# Substitutions in a minibinder against a DUF4286 family protein

Target, a DUF4286 family protein: MLLVNTTYHVAAQSETVWTEWVKQMYIPAVTDSALLVNPKLFRLLVDEEPETKHYALQFEVADLETLEAWFEATGKTLQHSMGQVFKEEVLGFTTLMEQQPL

Starting binder: SLEDFLEEYFEPKGDGYELTFSEVDVVVRIEETSPGRFSFYFNGKLLESNLTERQINKLAGFLEMPKAFGVRKFKDADEFEAFLERVLAVVQQ

A model of the two together, with the target as the first chain:
Amino acid sequence: MLLVNTTYHVAAQSETVWTEWVKQMYIPAVTDSALLVNPKLFRLLVDEEPETKHYALQFEVADLETLEAWFEATGKTLQHSMGQVFKEEVLGFTTLMEQQPL
Amino acid sequence: SLEDFLEEYFEPKGDGYELTFSEVDVVVRIEETSPGRFSFYFNGKLLESNLTERQINKLAGFLEMPKAFGVRKFKDADEFEAFLERVLAVVQQ
């Protein structure tokens, strides 16, 4: 199982509209195929500058092959859409993590 | 640009841009009423006026996703209108 984590830097003036858009539009679009599942949205408890808020959005996917297929079919287009709506007001950095057995 | 974004997903019609959701009998319309100021219509009804280019850009993001990706399905036109009034409040914050 892979955890797909994106850390977003969100302009404070767009925090409310971005969180609404993510919850109402983006998360449903990502999970529609059932390839990426179990969405979780976190606000990062860091020393924030007044103008920037930080969020982590996470999904689970079975393996890298499945993630790559989803990205080519859907994920690229969704990233493009977020860029059109929010432009420089939202920037994301994605970390891919493999779950280790406990 | 806003024009490029709208032309990608909306249909030009007269002086504005329209998007149709046939399954729930909804047509929305965006119209520039003065330079940099926009009016938004739902089935011919004015829902909001004097929206800025930035506000329309954000609003369009809530319309292109249901059309392009089939997400956030609505039961009927009344449910869709209620959702859009909420979005209009959010984009104007």

All structures and binding effects described here are computed predictions, not experimental measurements.

## Round 1: phenylalanine 5 to tyrosine, lysine 58 to leucine, phenylalanine 62 to isoleucine, arginine 72 to asparagine

In the starting binder, Phe5 contacts target Gln84 and Val85, while Arg72 hydrogen-bonds to target Gln24. Binder Lys58 lies against target Val17, Val85 and Phe86 and forms a salt bridge with Glu89. Binder Phe62 covers target Val17, Glu20, Trp21 and Met25.

The combination is predicted to be strongly deleterious. No reliable complex emerges, and no single substitution can be blamed.

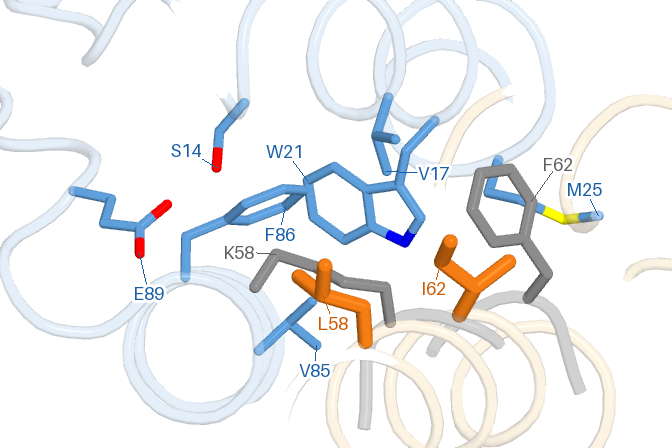
Binder lysine 58 to leucine and phenylalanine 62 to isoleucine near target Val17, Trp21 and Glu89, with old side chains gray, new ones orange and target residues blue. These views use one predicted model apiece and draw its polar contacts as dashes; some don't hold up in repeat predictions, and the text doesn't count them.

## Round 2: phenylalanine 5 to leucine, phenylalanine 62 to tyrosine

Binder Phe5 rests on target Gln84 and Val85, and binder Phe62 on the patch around target Trp21. Predicted binding is far weaker, with no dependable placement. Burying a hydroxyl may be costly, but the shortened side chain could also contribute.

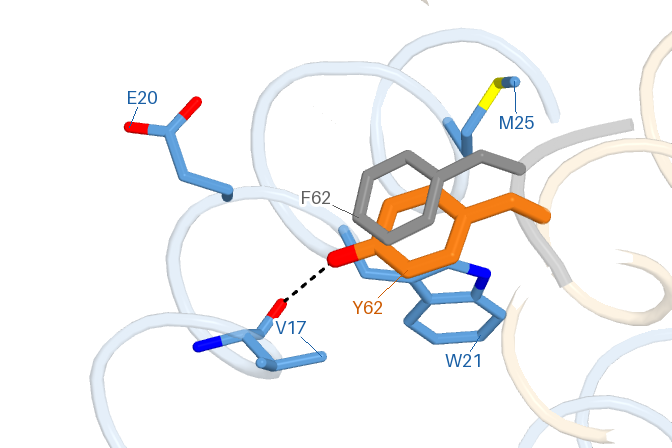
Binder phenylalanine 62 to tyrosine beside target Val17, Glu20, Trp21 and Met25.

## Round 3: glutamate 8 to proline, phenylalanine 62 to isoleucine, valine 71 to isoleucine, valine 90 to isoleucine

Besides Phe62, this round alters binder Glu8, hydrogen-bonded to target Gln84; binder Val71, against target Pro28 and Ala29; and binder Val90, against target Thr16 and Val17. The variant scores far below the starting design and docks unreliably. Proline may disrupt the first helix, compounding the loss of the aromatic ring.

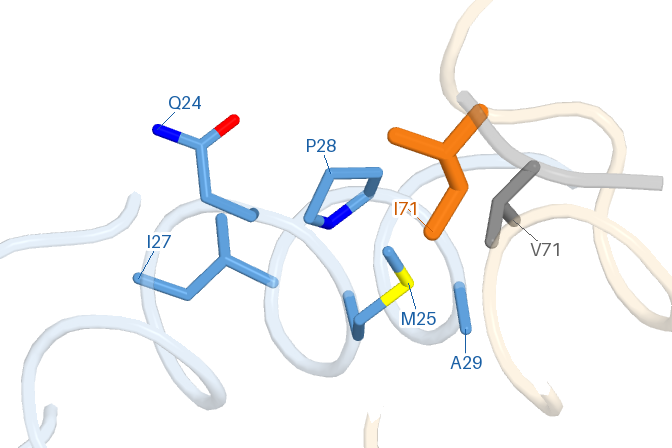
Binder valine 71 to isoleucine, overlaid on the earlier pose, near target Pro28 and Ala29.

## Round 4: phenylalanine 62 to tryptophan

Only binder Phe62 changes, where the second helix meets target Trp21 and Met25. The result is a large predicted loss, without a trustworthy complex. The bulkier indole plausibly fits poorly into this version of the interface.

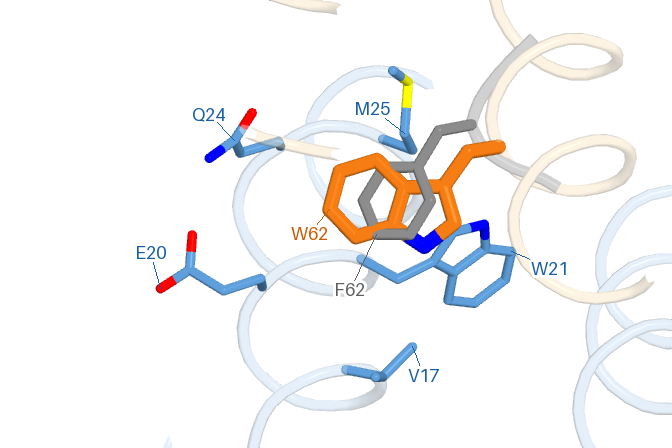
Binder phenylalanine 62 to tryptophan among target Val17, Trp21, Gln24 and Met25.

## Round 5: phenylalanine 62 to leucine

A smaller aliphatic group replaces the binder ring that spans target Val17, Glu20, Trp21 and Met25. This is predicted to diminish binding sharply, leaving the placement uncertain. Hydrophobicity alone seems insufficient, which suggests that phenylalanine's size and flat shape matter.

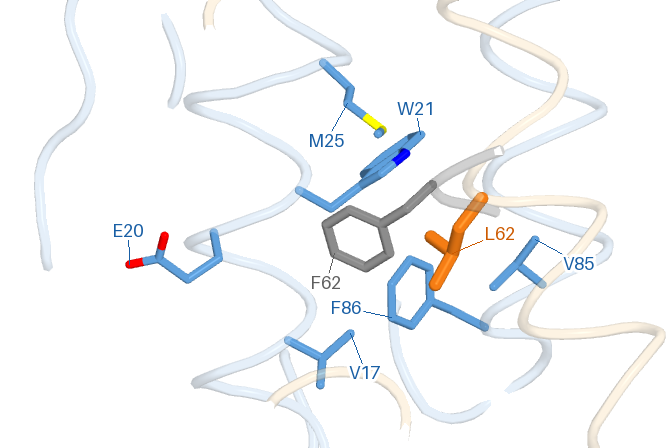
Binder phenylalanine 62 to leucine near target Val17, Trp21 and Met25.

## Round 6: phenylalanine 83 to serine, glutamine 93 to serine

Binder Phe83, in the third helix, leans on target Gln24 and Met25, whereas the binder's terminal Gln93 only grazes target Thr16. The pair scores far below the current lead and yields no credible complex. Removing the ring is the likelier cause, although it is not isolated.

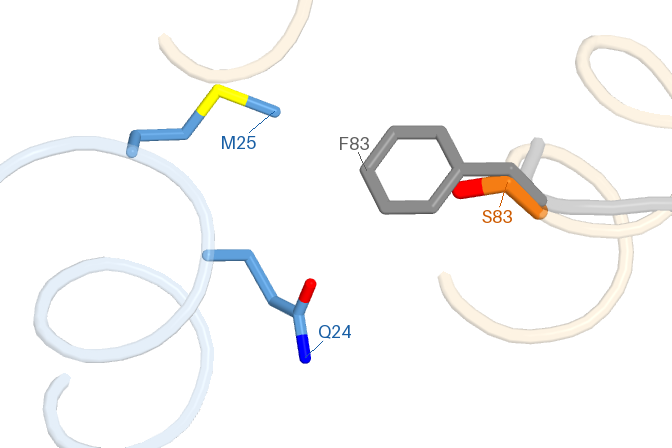
Binder phenylalanine 83 to serine, overlaid on the earlier pose, beside target Gln24 and Met25.

## Round 7: glutamate 8 to arginine, phenylalanine 62 to lysine, phenylalanine 69 to leucine, phenylalanine 83 to leucine

Binder Glu8 bonds to target Gln84, binder Phe62 and Phe83 share target Met25, and binder Phe69 meets target Thr77 and Leu78. A large predicted loss follows, with no settled binding mode. Removing three rings while placing a charge on a largely nonpolar patch probably undermines packing.

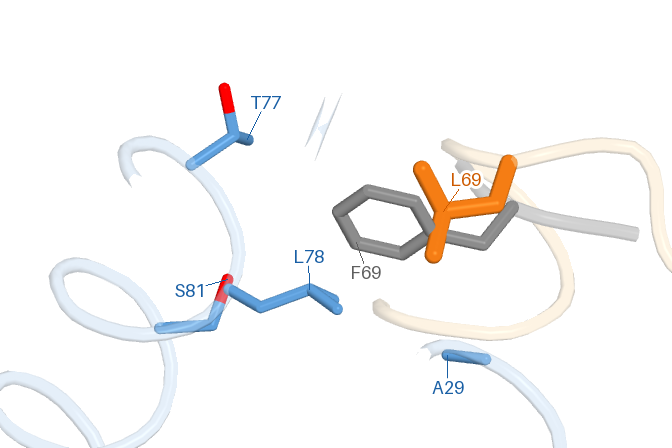
Binder phenylalanine 69 to leucine, overlaid on the earlier pose, near target Thr77 and Leu78.

## Round 8: phenylalanine 5 to glutamine, asparagine 57 to aspartate

Binder Phe5 touches target Gln84 and Val85, whose backbone hydrogen-bonds to binder Asn57. Predicted binding is much weaker. Both new residues make only glancing contact, and binder Glu8 loses its bond to target Gln84. Aspartate cannot donate hydrogen bonds to backbone carbonyls, which may explain part of the loss.

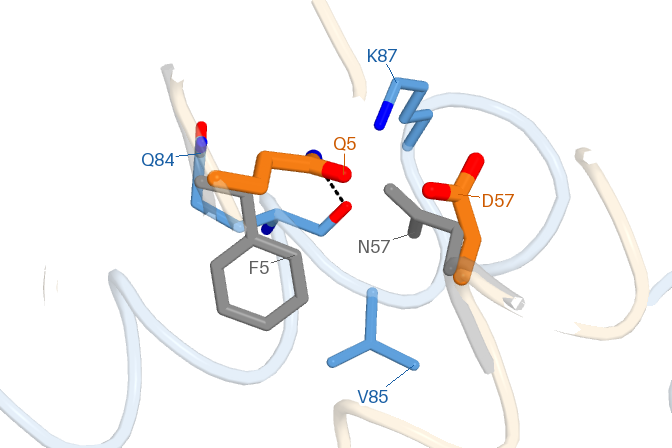
Binder asparagine 57 to aspartate and phenylalanine 5 to glutamine near target Gln84, Val85 and Lys87.

## Round 9: valine 90 to isoleucine

Binder Val90, in the third helix, sits against target Thr16 and Val17. The substitution is predicted to be beneficial, and the variant becomes the current lead. Ile90 keeps both contacts and reaches target Glu20, while binder Glu8 gains a hydrogen bond to target His80. The extra carbon probably fills spare space.

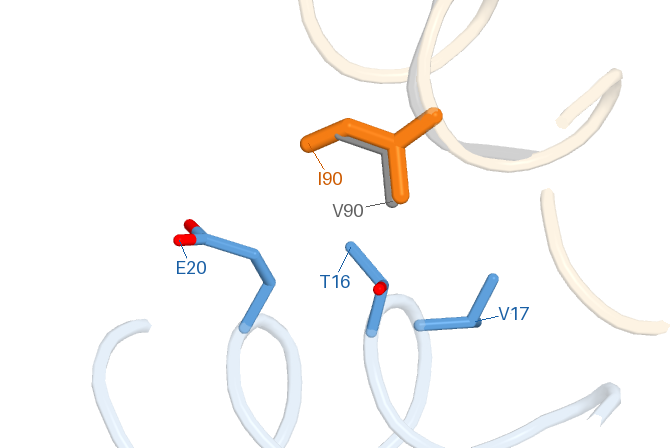
Binder valine 90 to isoleucine beside target Thr16, Val17 and Glu20.

## Round 10: serine 1 to glutamate

Binder Ser1 just brushes target Lys87. The change is predicted to be neutral and is not kept. Glutamate makes equally little contact, perhaps because the chain end is too mobile to hold a salt bridge.

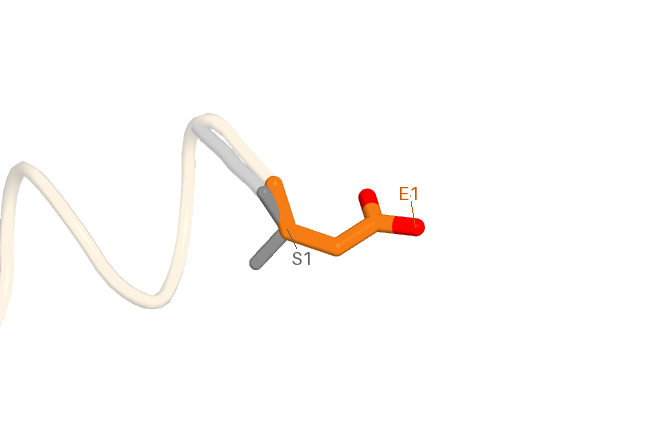
Binder serine 1 to glutamate, with no target residue close enough to be drawn.

## Round 11: glutamate 8 to histidine, arginine 54 to alanine, glutamate 64 to serine, arginine 86 to glutamine

Binder Arg54 hydrogen-bonds to target Gln13 and Ser14, and binder Glu8 to target His80 and Gln84. Binder Arg54 and Arg86 form salt bridges with target Glu89 and Glu20, respectively, while binder Glu64 skims target Ser81 and Val85. The set is predicted to be strongly deleterious and cannot be placed reliably. These polar contacts may matter collectively.

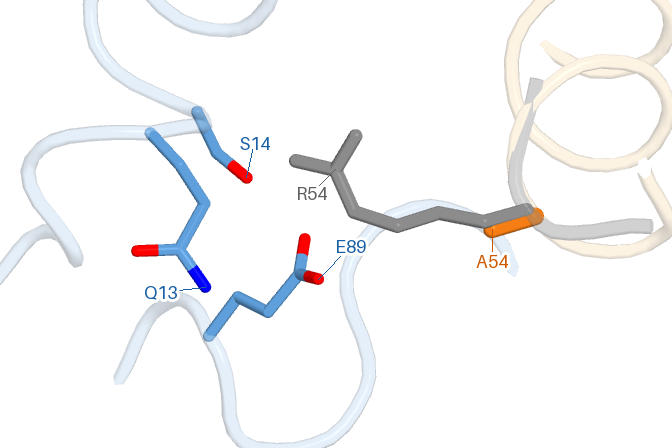
Binder arginine 54 to alanine near target Gln13, Ser14 and Glu89.

## Round 12: lysine 58 to tyrosine, alanine 68 to glutamine

Binder Lys58 crosses target Val17, Val85 and Phe86 to pair with Glu89, and binder Ala68 has no persistent contact. Predicted binding is stronger, and both substitutions carry forward.

Tyr58 hydrogen-bonds to target Ser14 and Glu89 while contacting Val17 and Phe86. Binder Gln68 and Glu64 both bond to target Ser81, although binder Phe62 and Ile90 lose target Val17 and Thr16, respectively. A hydroxyl-tipped ring seems suited to this nonpolar patch with a polar rim, but either substitution could supply the gain.

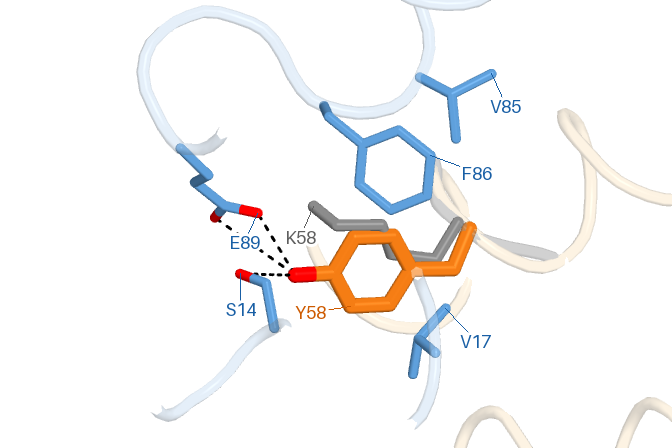
Binder lysine 58 to tyrosine among target Ser14, Val17, Phe86 and Glu89.

## Round 13: phenylalanine 5 to serine, glutamate 8 to leucine, asparagine 57 to tyrosine, phenylalanine 62 to tryptophan

Binder Phe5, Glu8 and Asn57 converge around target Gln84, and binder Phe62 covers target Glu20, Trp21 and Met25. The variant scores below the current lead. Ser5 bonds to target Gln84, Tyr57 rests on target Lys87, and Trp62 is accommodated here, adding target Gln24. However, the hydrogen bonds from binder positions 8, 57 and 68 disappear, possibly outweighing these contacts.

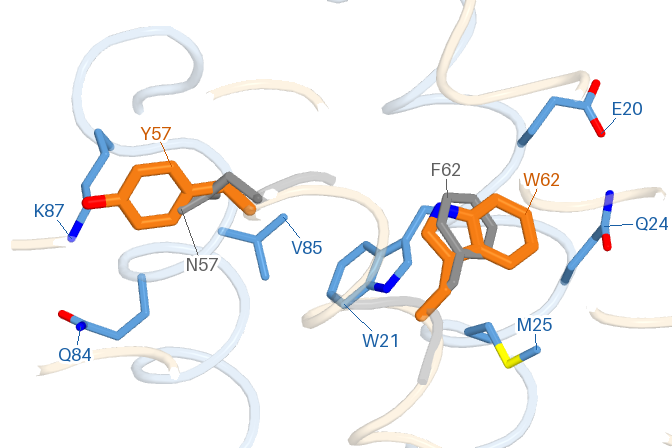
Binder phenylalanine 62 to tryptophan and asparagine 57 to tyrosine near target Trp21, Gln24 and Lys87.

## Round 14: glycine 70 to leucine

Binder Gly70 lies in a loop without lasting target contact. Leucine brings a large predicted loss. It scarcely reaches target Met25. Nearby, binder Arg72 and Lys73 gain bonds to target Asp32 and Gln24, while distant binder Glu8 and Arg54 release target His80 and Gln13. Glycine may permit a turn that seats the whole binder.

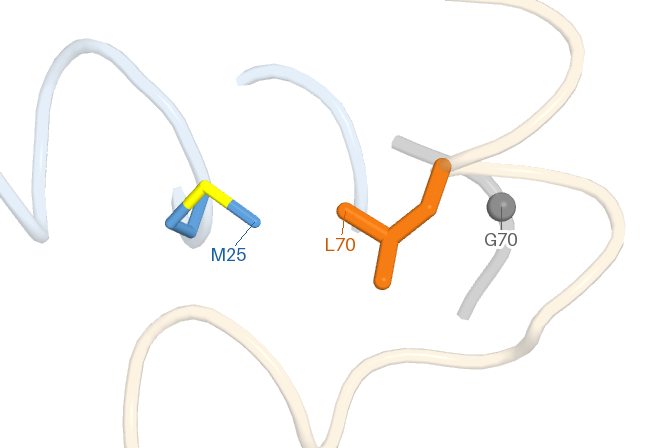
Binder glycine 70 to leucine near target Met25, with the old binder overlaid on the new pose.

## Round 15: asparagine 57 to leucine, proline 66 to leucine, lysine 73 to arginine, phenylalanine 83 to tryptophan

Binder Asn57 hydrogen-bonds to target Gln84, Val85 and Lys87. Target Met25 meets binder Phe83 and, marginally, Pro66, while binder Lys73 has no stable partner. Together the substitutions are predicted to boost binding, and all are retained.

Leu57 lies against target Val85, and Trp83 keeps target Met25 while hydrogen-bonding to Gln24. Binder Tyr9 engages target Gln84, but binder Glu8 and Gln68 lose their bonds to target His80 and Ser81. Leu66 and Arg73 add no contacts, though removing proline might steady the second helix. Individual contributions remain unresolved.

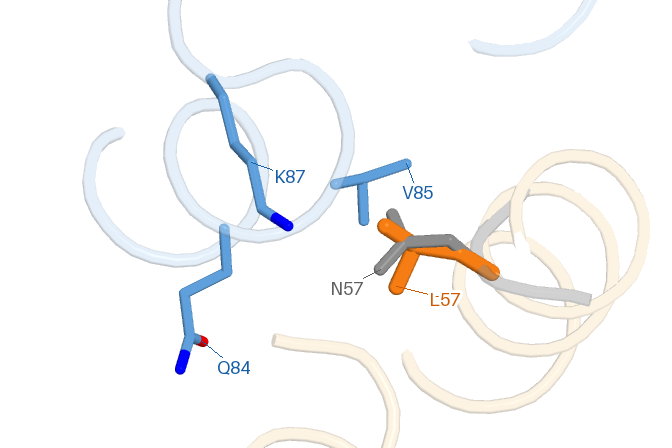
Binder asparagine 57 to leucine beside target Gln84, Val85 and Lys87.

## Round 16: phenylalanine 62 to lysine, methionine 65 to leucine, isoleucine 90 to asparagine, glutamine 93 to threonine

Binder Phe62 and Met65 share target Trp21 and Met25, binder Ile90 contacts target Val17 and Glu20, and binder Gln93 grazes target Thr16. Predicted binding is far weaker, and no convincing complex forms. Lysine and asparagine probably suit these hydrophobic contacts poorly.

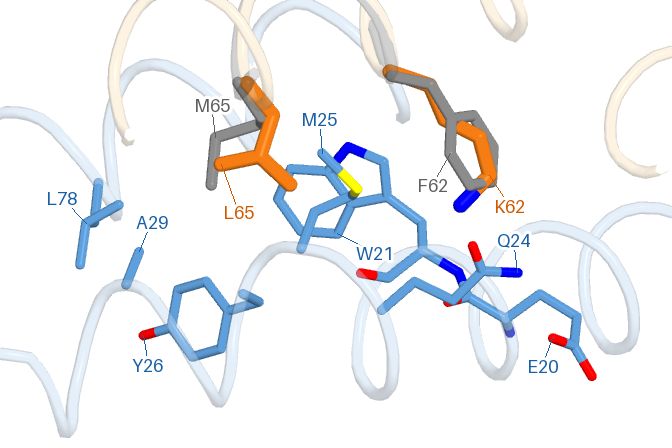
Binder methionine 65 to leucine and phenylalanine 62 to lysine, overlaid on the earlier pose, near target Trp21, Met25 and Leu78.

## Round 17: tyrosine 58 to phenylalanine

Binder Tyr58 bonds to target Ser14 and Glu89 and contacts Val17 and Phe86. The variant scores level with the current lead, so tyrosine stays. Phe58 lacks the hydrogen bonds but touches target Val17, Val85 and Phe86, suggesting that the ring matters more than the hydroxyl.

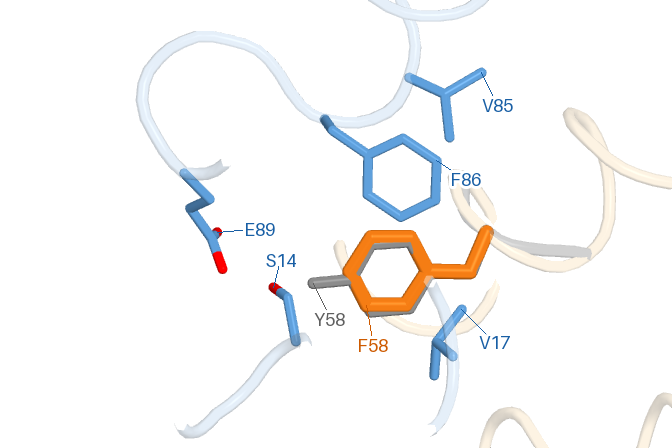
Binder tyrosine 58 to phenylalanine among target Ser14, Val17, Val85, Phe86 and Glu89.

## Round 18: tyrosine 9 to phenylalanine, isoleucine 90 to alanine

Binder Tyr9 lies against and hydrogen-bonds to target Gln84, while binder Ile90 meets target Val17 and Glu20. The pair is predicted to be deleterious. Phe9 hardly reaches target Gln84, Ala90 retains only target Glu20, and the backbone of binder Gly61 loses its bond to target Trp21. Either truncation could be responsible.

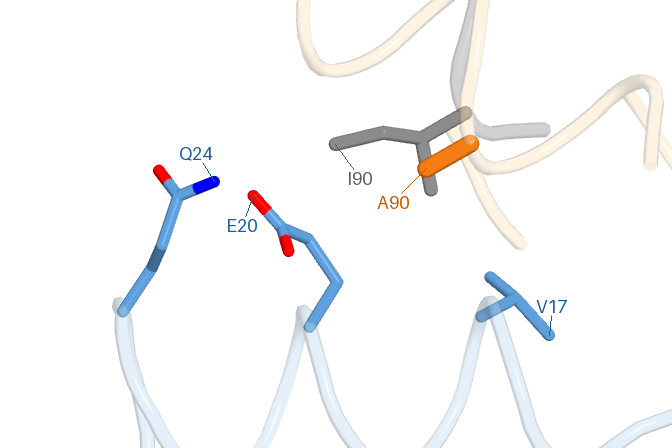
Binder isoleucine 90 to alanine near target Val17, Glu20 and Gln24.

## Final design and what the predictions favor

The best design, from round 15, scores far above the start and carries Leu57, Tyr58, Leu66, Gln68, Arg73, Trp83 and Ile90.

Final binder: SLEDFLEEYFEPKGDGYELTFSEVDVVVRIEETSPGRFSFYFNGKLLESNLTERQILYLAGFLEMLKQFGVRRFKDADEFEAWLERVLAIVQQ

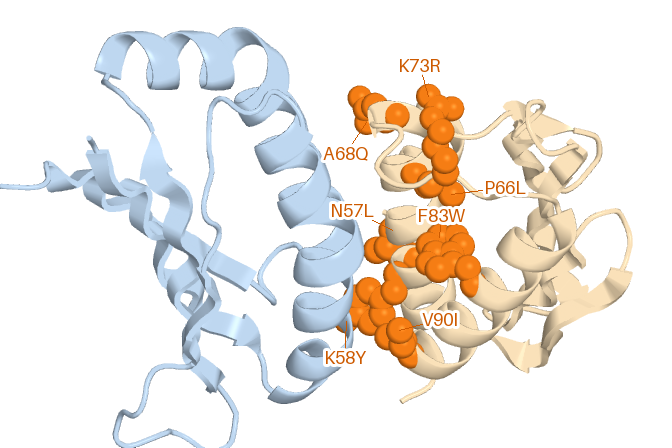
The final complex, with the target pale blue, the binder pale orange and substituted side chains as orange spheres.

The predictions favor a hydrophobic binder face over target Val17, Trp21, Met25, Leu78, Val85 and Phe86. In the binder, single substitutions support phenylalanine at 62, isoleucine over valine at 90, glycine at 70, and either tyrosine or phenylalanine at 58. Binder Phe5, Leu57, Met65, Phe69, Val71 and Trp83 extend the packing, though their evidence comes from combined changes. Hydrogen bonds link binder Glu8 and Tyr9 to target Gln84, and binder Arg54, Gly61 and Glu64 to target Gln13, Trp21 and Ser81, respectively.

The predictions disfavor replacing binder Phe62 or putting a bulky leucine at 70. Less directly, they argue against small or polar residues at 5, 83 and 90, aspartate at 57, proline in the first helix, and stripping several salt bridges and hydrogen bonds at once.